The target was the pentacotripeptide-repeat region of a PRORP domain-containing protein from Mesangiospermae.

Target sequence: MIDGTIEPTIVTYTTLIDGLCSTGKHDEALVLWEEMEKKGCIPNRIAYMALISGLCKCNKADIGLDYFHEMEEKEMKPDVFQKMLAPERRNNKDV

Starting antibody Fv, numbered sequentially along each chain: VH: EVQLVQSGGGLVQPGRSLRLSCTASGFTFSYRHMSWVRQAPGKGLEWVGFIEAMIRGGTTEYAASVKGRFTISRDDSKSIAYLQMNSLKTEDTAVYYCTRIGRSTAYWGQGTLVTVSS VL: DVVMTQSPLSLPVTPGEPASISCRSSQSLLTSNGNNFLDWYLQKPGQSPQLLIYLASRRASGVPDRFSGSGSGTDFTLKISRVEAEDVGVYYCMQRAQGDQYTFGPGTKVDIK

A model of the two together, with the target as the first chain:
């Protein structure tokens, strides 16, 4: 649907971001990323990886690293991390 | 690590001006929006305004209580956000915080006290 | 303008007991993608505010699981399942549905009885 009554999905944004990065338009990709967030589309791992990879290919590894750390904070939350690695994680000593 | 270090506060008389600085480190400052929030003594948090990253045109917006008197600016080469406060009133007395509020994270400076008193 | 209210404004608590704080917005904070742009902050005495909950129900990094957020649209709740002495301070809800134009609630002061 092209009408303003249907909002773009995370898949639509991810596809456009990937395309913009592939043509060297990283600033436009970052503007689109922010618009995605302001629309309430929550980025998933695939969206982050597309942006990070695209930024690195555009020689913007510094900015890509910022987004990599942002993704890690979400994914390293104890609940998600423990759920993926339990019970072996529960038996490990803290370091 | 992300740090926001503030400076520039103090005691000023009504009608005078003061500029606050917020020096950022630990992230790519030029790609981030920055905001100012204040808290009058013993009161709650009040949004003051924001400045967008320059890739969004560096647009600013202000709370009605300060619009026309306060100006937010940025120097991306130095990673500093500024709050210029003109025509200060006694009701502007507050601790001023610079902030970088993201989706799942929030970073606040240590706060800078501004006291407006004759 | 979005108006945020909180109830109660003062909440004396006994350590070990549950606590509940309500927040109400004059406009819906629910997005078309089903997310609520409502955050919760704690300001401990003498400190800068710290993020507890974002998107109404998601705990920020390092926040204990005794804190939980719920609600949608205009009505939101922060619950502390078992209050600890370190939880004293002022709790603010904040809307961010207007981009970077934030609005804070008036705050709920949580103190030990």
């Amino acid at each position: 649907m092209i009408d303003g009554t249907i909002e773009p999905t995370i898949v639509t944004y991810t596809t456009l971001i990937d395309g913009l990065c592939s043509t060297g338009k990283h600033d436009e990709a970052l503007v689109l990323w922010e618009e995605m967030e302001k629309k309430g589309c929550i980025p998933n791992r695939i969206a982050y990886m597309a942006l990070i990879s695209g930024l690195c290919k555009c020689n913007k590894a510094d900015i890509g690293l910022d987004y990599f750390h942002e993704m890690e904070e979400k994914e390293m939350k104890p609940d998600v991390f423990q759920k993926m690695l339990a019970p072996e994680r529960r038996n490990n000593k803290d370091v | 690590e992300v740090q926001l270090v503030q400076s520039g506060g103090g005691l000023v008389q009504p009608g005078r001006s003061l500029r606050l600085s917020c020096t950022a480190s630990g992230f790519t400052f030029s790609y981030r929006h920055m905001s100012w929030v204040r808290q009058a003594p013993g009161k709650g948090l009040e949004w003051v305004g924001f400045i967008e990253a320059m890739i969004r045109g560096g647009t600013t917006e202000y709370a009605a209580s300060v619009k026309g008197r306060f100006t937010i600016s940025r120097d991306d080469s130095k990673s500093i956000a500024y709050l210029q406060m003109n025509s200060l009133k006694t009701e502007d007395t507050a601790v001023y915080y610079c902030t970088r509020i993201g989706r799942s994270t929030a970073y606040w400076g240590q706060g800078t006290l501004v006291t407006v008193s004759s | 303008d979005v108006v945020m209210t909180q109830s109660p404004l003062s909440l004396p608590v006994t350590p070990g007991e549950p606590a509940s704080i309500s927040c109400r917005s004059s406009q819906s904070l629910l997005t078309s993608n089903g997310n609520n742009f409502l955050d919760w902050y704690l300001q401990k005495p003498g400190q800068s505010p710290q993020l507890l909950i974002y998107l109404a129900s998601r705990r920020a990094s390092g926040v204990p699981d005794r804190f939980s957020g719920s609600g949608s649209g205009t009505d939101f709740t922060l619950k502390i399942s078992r209050v600890e002495a370190e939880d004293v301070g002022v709790y603010y809800c904040m809307q961010r549905a207007q981009g970077d134009q934030y609005t804070f609630g008036p705050g709920t002061k949580v103190d030990i009885k």

Every structure and binding outcome described here came from computation, not experiment.

## Round 1: VL S32G

With VL S32G, the binder was predicted to grip the target about as well as before. This CDR-L1 serine had only grazed target Glu7 and Lys39, so little was lost when glycine let go of them. Small shifts elsewhere, including a hydrogen bond from VH Ser104 to target Lys74, brought no net gain. The starting design remained the incumbent, the best so far.

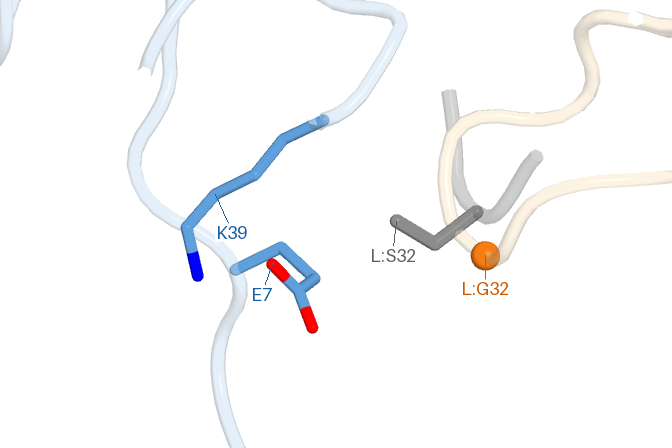
VL S32G near target Glu7 and Lys39, with the old side chain gray, the new one orange and target residues blue. Throughout, dashed lines are the polar contacts of just the one model drawn; the description keeps to bonds found in a majority of the models.

## Round 2: VH H33R

When introduced into the binder, VH H33R severely impaired predicted binding and was discarded. The CDR-H1 histidine had rested against target Glu34 and hydrogen-bonded to it, whereas the variant could not be placed reliably on the target. Arginine might seem a natural partner for glutamate, but it may have been too long here, or repelled by nearby target Lys38.

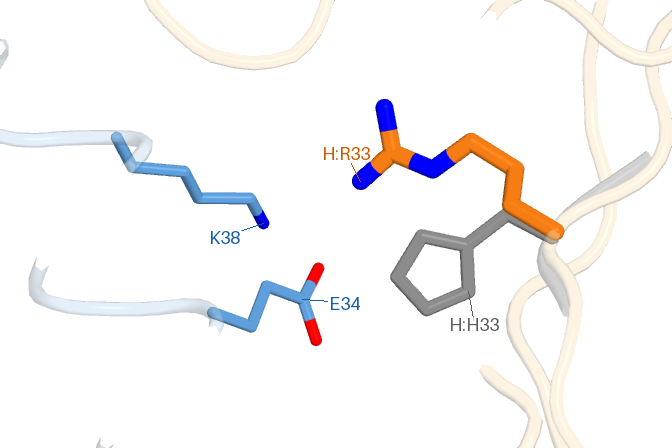
VH H33R, overlaid on the earlier pose, near target Glu34 and Lys38.

## Round 3: VH A53S and T105S

Carrying VH A53S and T105S, the binder was expected to attach more firmly, and it became the incumbent. Position 53 in CDR-H2 made no lasting target contact as either residue, and position 105 in CDR-H3 only brushed target Glu73 before and after. The contacts did not explain the gain, and neither substitution could be credited alone.

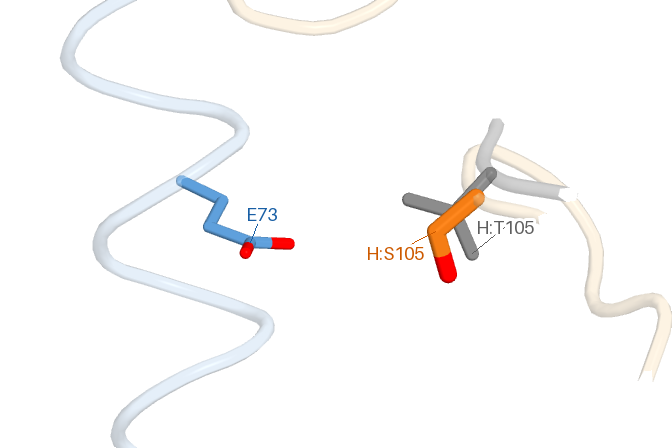
VH T105S near target Glu73.

## Round 4: VH H33R and VL A60Y

The combination of VH H33R and VL A60Y was predicted to leave the binder far less able to bind, and was dropped. VL Ala60 in CDR-L2 had scarcely reached target Lys77, while VH His33 had bonded to target Glu34. No dependable complex emerged. Arginine had already done similar harm alone, so the round revealed little about the tyrosine.

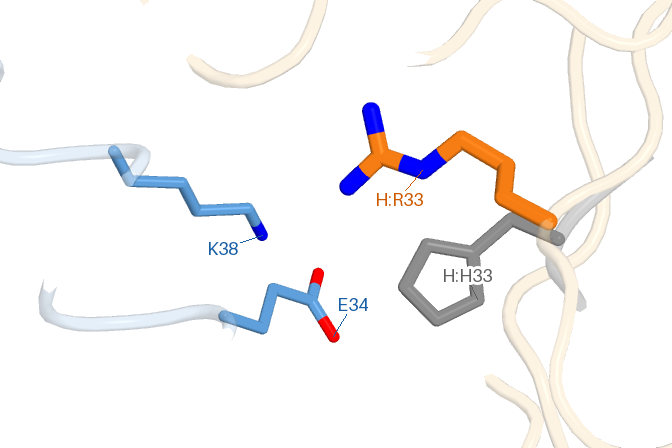
VH H33R, superimposed on the earlier pose, with target Glu34 and Lys38.

## Round 5: VH R56F and VL R59D

As a variant of the incumbent, VH R56F with VL R59D was a far weaker predicted binder, had no trustworthy pose and was rejected. VH Arg56 in CDR-H2 had lain against target Val31 and formed salt bridges with Glu34 and Glu35, which phenylalanine cannot make. VL Arg59 in CDR-L2 had hydrogen-bonded through its backbone to target Lys77. The lost bridges were a plausible cause, although the VL charge reversal could have contributed.

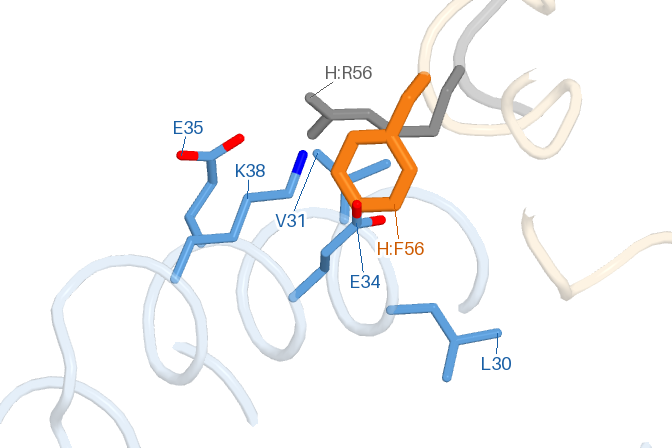
VH R56F, overlaid on the earlier pose, near target Val31, Glu34, Glu35 and Lys38.

## Round 6: VL S32P and Y54F

When VL S32P and Y54F were applied, predicted binding fell sharply, and the incumbent stayed. VL Ser32 had only skimmed target Glu7, as framework residue VL Tyr54 had skimmed target Lys77, yet the variant found no convincing binding mode. Such faint contacts did not account for so large a loss.

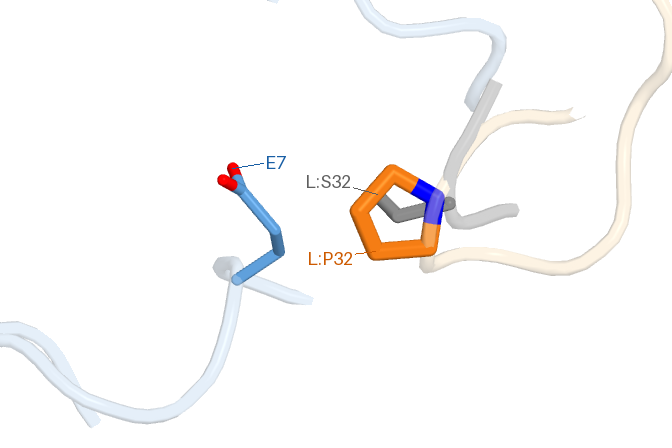
VL S32P near target Glu7.

## Round 7: VH H33R and VL F37L

With VH H33R and VL F37L, the binder's computed grip was far worse, and neither was kept. Besides the histidine facing target Glu34, the pair removed a CDR-L1 ring that had lain against target Lys38 and Gly40. The resulting pose was uncertain. As the arginine alone was enough to cause this, it masked any effect of the leucine.

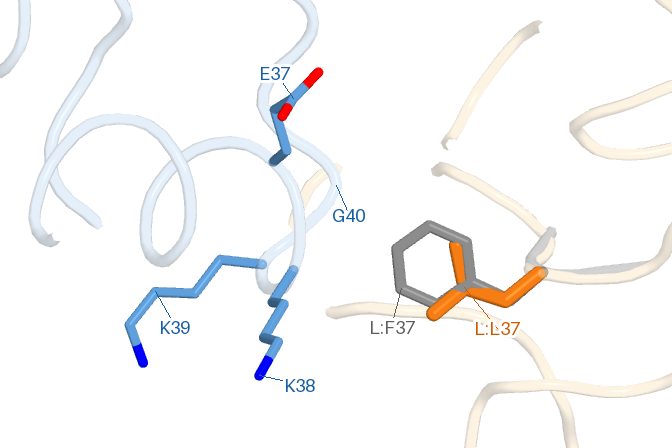
VL F37L, overlaid on the earlier pose, beside target Glu37 through Gly40.

## Round 8: VH F27W and Y107N

Introduced together, VH F27W and Y107N greatly impaired modelled binding and were set aside. Phe27 in CDR-H1 had made only glancing contact with target Asp66, as had Tyr107 in CDR-H3 with target Glu73. The variant could not be positioned with confidence. Either ring may have supported its loop's shape, but the target contacts offered no explanation.

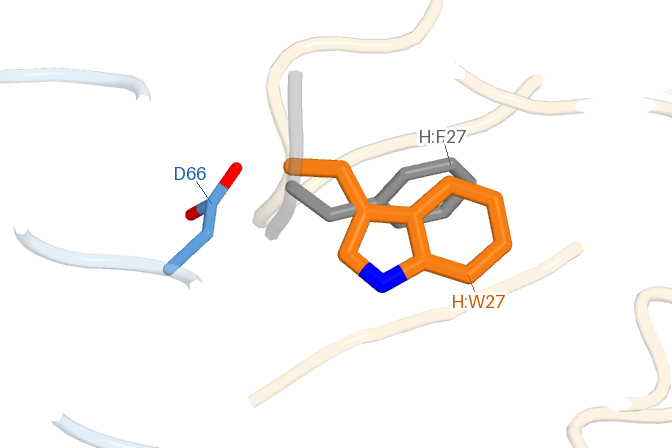
VH F27W, overlaid on the earlier pose, near target Asp66.

## Round 9: VH T28P

Carrying VH T28P, the binder was predicted to attach far less firmly, so the incumbent stood. Thr28 in CDR-H1 had leaned on target Ile63 and hydrogen-bonded to target Asp66 through both backbone and side chain. Proline has neither a backbone NH nor a hydroxyl and also constrains the loop, which probably explained why no reliable complex formed.

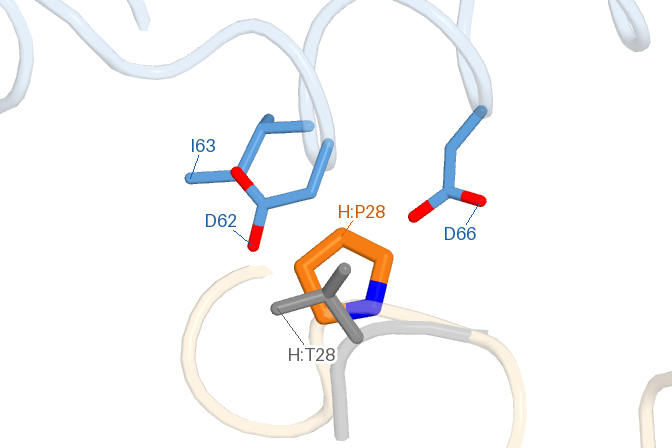
VH T28P near target Asp62, Ile63 and Asp66.

## Round 10: VH G102K

The VH G102K substitution was predicted to leave the binder better able to bind, and it joined the incumbent. Glycine at this CDR-H3 position had made no stable contact, whereas lysine lay along target Glu70 and formed a salt bridge with it. Bringing a positive charge to this acidic helix apparently outweighed the packing that neighboring VH Arg103 lost against target Glu37.

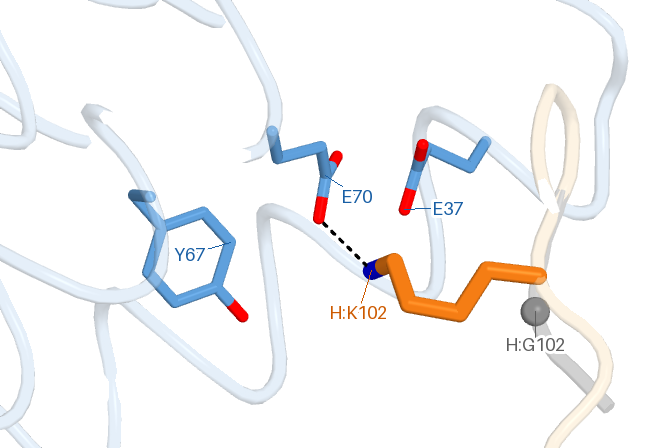
VH G102K among target Glu37, Tyr67 and Glu70.

## Round 11: VL F37L

As a variant of the incumbent, VL F37L was a weaker predicted binder and was not retained. Phenylalanine had pressed against target Lys38 and Gly40, which the smaller leucine hardly reached, and neighboring contacts rearranged. Glycine leaves the target backbone exposed, and a broad, flat ring probably covered that surface better than a branched side chain.

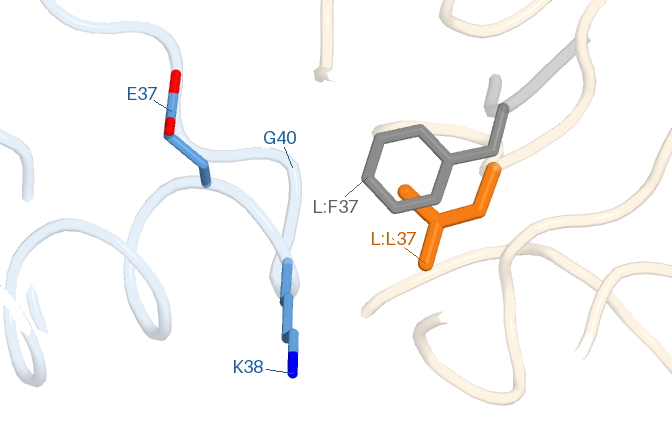
VL F37L near target Glu37, Lys38 and Gly40.

## Round 12: VH S104M and VL N33H

When VH S104M and VL N33H were applied, computed binding went up, and both were carried forward. In CDR-H3, serine had rested only on target Lys74, while the longer methionine also reached Glu70 and Glu73. In CDR-L1, histidine kept asparagine's hydrogen bond to the target Lys39 backbone and its packing against Gly40 and Cys41, and added a bond to the Pro8 backbone. Either extension, or both, could have helped.

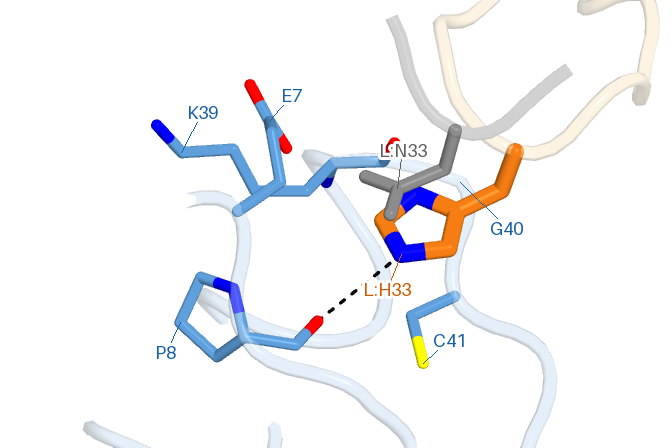
VL N33H near target Pro8, Lys39, Gly40 and Cys41.

## Round 13: VH H33E and VL T31V

With VH H33E and VL T31V, the binder was predicted to grip far worse, and the pair was rejected. Glutamate lost the histidine's contacts with target Glu34, perhaps through charge repulsion, and only grazed target Lys38. Valine in CDR-L1 loosened threonine's fit against target Lys39 and Gly40. The salt bridge from VH Arg103 to target Glu37 also vanished, and new contacts elsewhere evidently did not compensate.

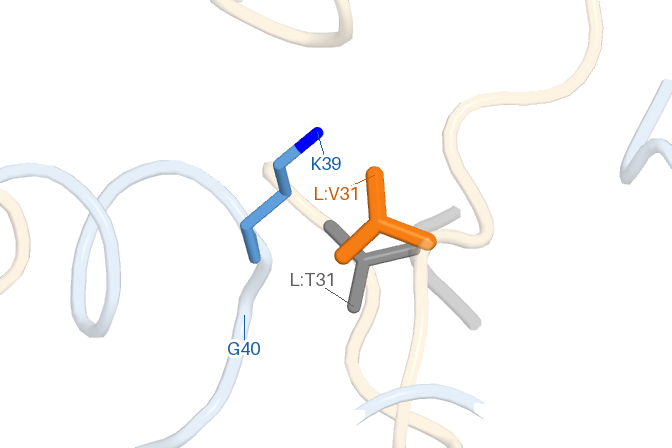
VL T31V beside target Lys39 and Gly40.

## Round 14: VH R32Y and R103L

When introduced together, VH R32Y and R103L improved predicted binding, giving a new incumbent. In CDR-H1, tyrosine exchanged arginine's contacts with target Tyr67 for packing against Ile63 and Asp66 and a hydrogen bond to Asp66. In CDR-H3, leucine simply rested on target Glu37, giving up a network that included salt bridges with Glu37 and Glu70, but also removing a positive charge near target Lys74.

Meanwhile, VH Lys102 gained a salt bridge with target Glu37 and a hydrogen bond to Tyr67, and VH Met104 shifted from target Glu70 to Tyr48. Neighbors thus seemed to take over some of the arginines' roles, although neither substitution was tested alone.

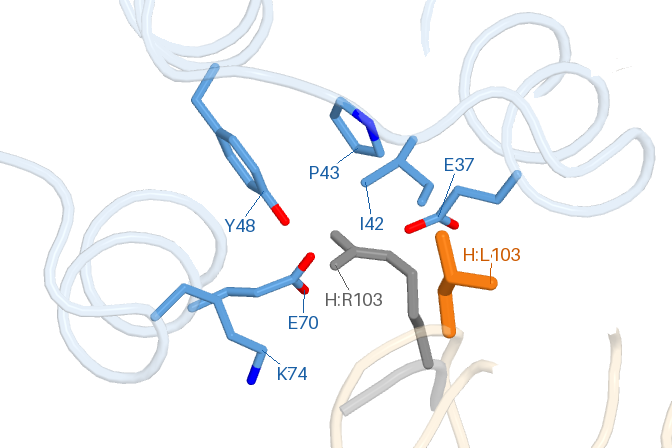
VH R103L among target Glu37, Ile42, Pro43, Tyr48, Glu70 and Lys74.

## Round 15: VH I55V and VL L55N

Carrying VH I55V and VL L55N, the binder was expected to attach less firmly, and the incumbent held. The CDR-H2 isoleucine had covered target Asp27, Leu30 and Val31, but valine reached only Asp27. In CDR-L2, polar asparagine lost most of leucine's contact with target Ile42. Reduced hydrophobic packing at either site was a likely cause, and VH Lys102 also lost its bond to target Tyr67.

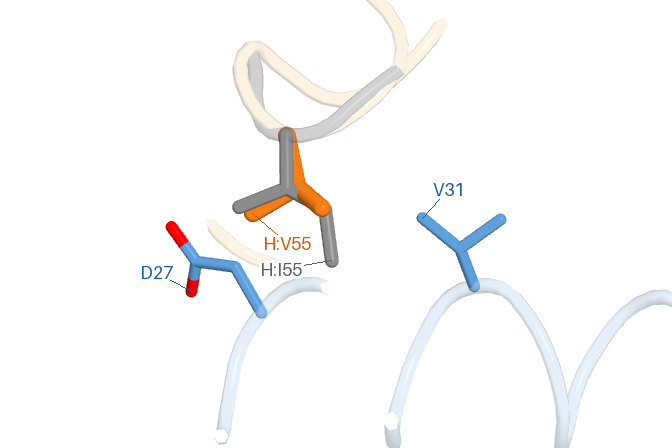
VH I55V near target Asp27 and Val31, with the earlier binder overlaid on the new pose.

## Round 16: VH H33Q and VL S32P

The pairing of VH H33Q and VL S32P was predicted to leave the binder about as able to bind, so the incumbent remained. Glutamine lost the contacts with target Glu34, proline sat against target Glu7 as serine had, and VL Asp100 gained a salt bridge with target Lys38.

The histidine's hydrogen bond was therefore dispensable in this setting, suggesting that charge or bulk had been the earlier trouble at VH position 33. Nor was the proline from round 6 harmful in every context.

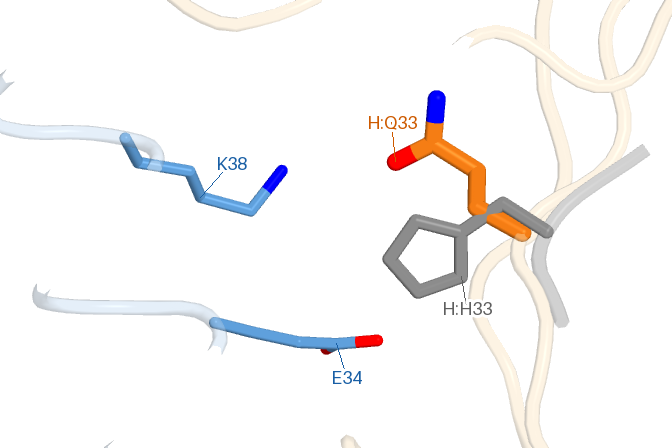
VH H33Q near target Glu34 and Lys38.

## Round 17: VL Y54I and S61F

As a variant of the incumbent, VL Y54I with S61F was modelled as a roughly equal binder and was not adopted. Isoleucine lost the tyrosine's faint touch on target Lys74, and phenylalanine in CDR-L2 merely brushed target Glu73, as serine had. Both positions seemed peripheral here, and VH Met104 left target Tyr48 at no evident net cost.

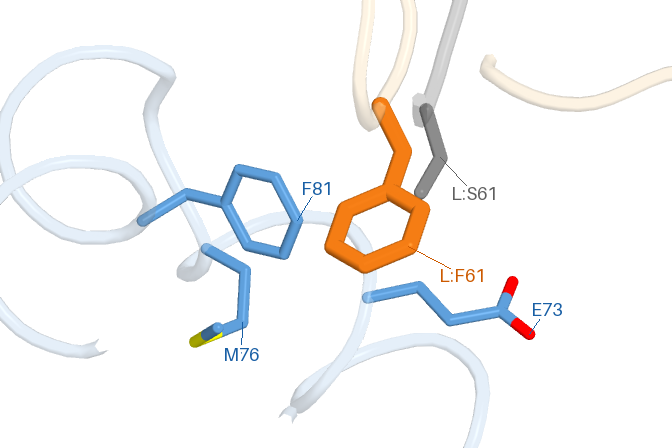
VL S61F near target Glu73, Met76 and Phe81.

## Round 18: VL S32L and D100T

When VL S32L and D100T were applied, predicted binding went down, and the incumbent was kept. Leucine preserved the contact with target Glu7. Threonine in CDR-L3 removed a negative charge near target Glu34, which looked helpful, but made no lasting contact itself. VL Thr31 and His33 both stopped packing against target Lys39, although the histidine gained a bond to its backbone. A disturbed CDR-L1 was one possible cause, but the contacts did not settle it.

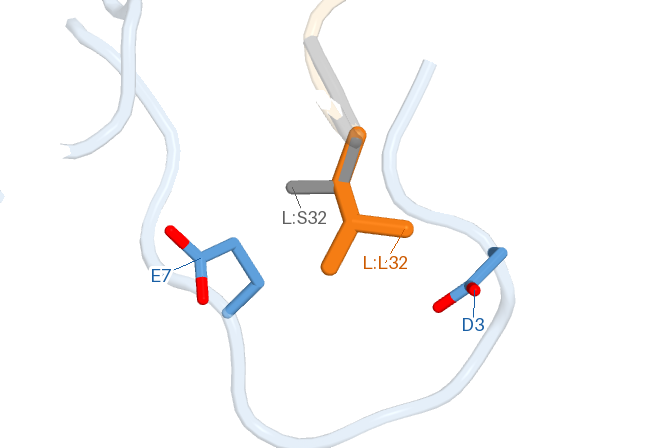
VL S32L near target Asp3 and Glu7.

## The final design

The best design overall was the incumbent from round 14: VH: EVQLVQSGGGLVQPGRSLRLSCTASGFTFSYYHMSWVRQAPGKGLEWVGFIESMIRGGTTEYAASVKGRFTISRDDSKSIAYLQMNSLKTEDTAVYYCTRIKLMSAYWGQGTLVTVSS VL: DVVMTQSPLSLPVTPGEPASISCRSSQSLLTSHGNNFLDWYLQKPGQSPQLLIYLASRRASGVPDRFSGSGSGTDFTLKISRVEAEDVGVYYCMQRAQGDQYTFGPGTKVDIK

It carried VH R32Y, A53S, G102K, R103L, S104M and T105S, together with VL N33H. It was predicted to bind far better than the starting design, and its interface was modelled with confidence.

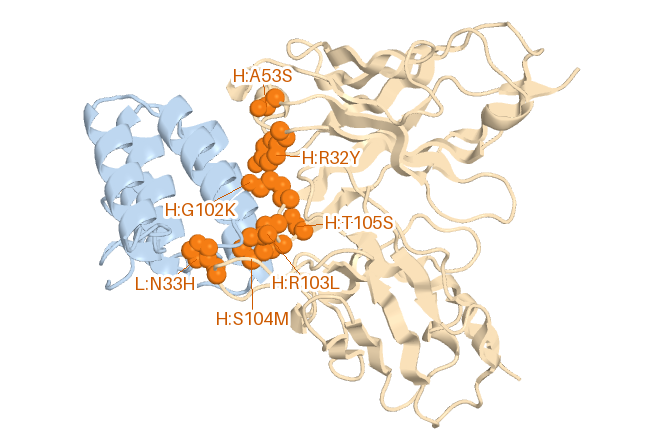
The final complex, with the target pale blue, the binder pale orange and the side chains that differ from the start as orange spheres.

## What the predictions favored

Along the target's acidic helices, the predictions favored hydrogen-bond donors and well-placed positive charges. VH Thr28 and Tyr32 bonded to target Asp66, VH Lys102 bridged target Glu37 and Glu70, and VH Arg56 paired with target Glu35. Near target Lys74, uncharged VH Leu103 and Met104 fitted well, although each arrived with another substitution. VH position 33, beside target Glu34 and Lys38, accommodated a medium-sized, neutral polar residue, either histidine or glutamine.

Elsewhere they favored close packing, with full-sized hydrophobic side chains at VH Ile55 against target Leu30 and Val31 and at VL Leu55 against target Ile42. The target stretch from Lys38 to Cys41 suited the aromatic ring of VL Phe37, flanked by VL Thr31 and His33.

The clearest things to avoid, each tested alone, were arginine at VH 33, proline at VH 28 and leucine at VL 37. Paired substitutions argued more tentatively against an acid at VH 33, removing the charge at VH 56, and smaller or polar residues at position 55 of either chain.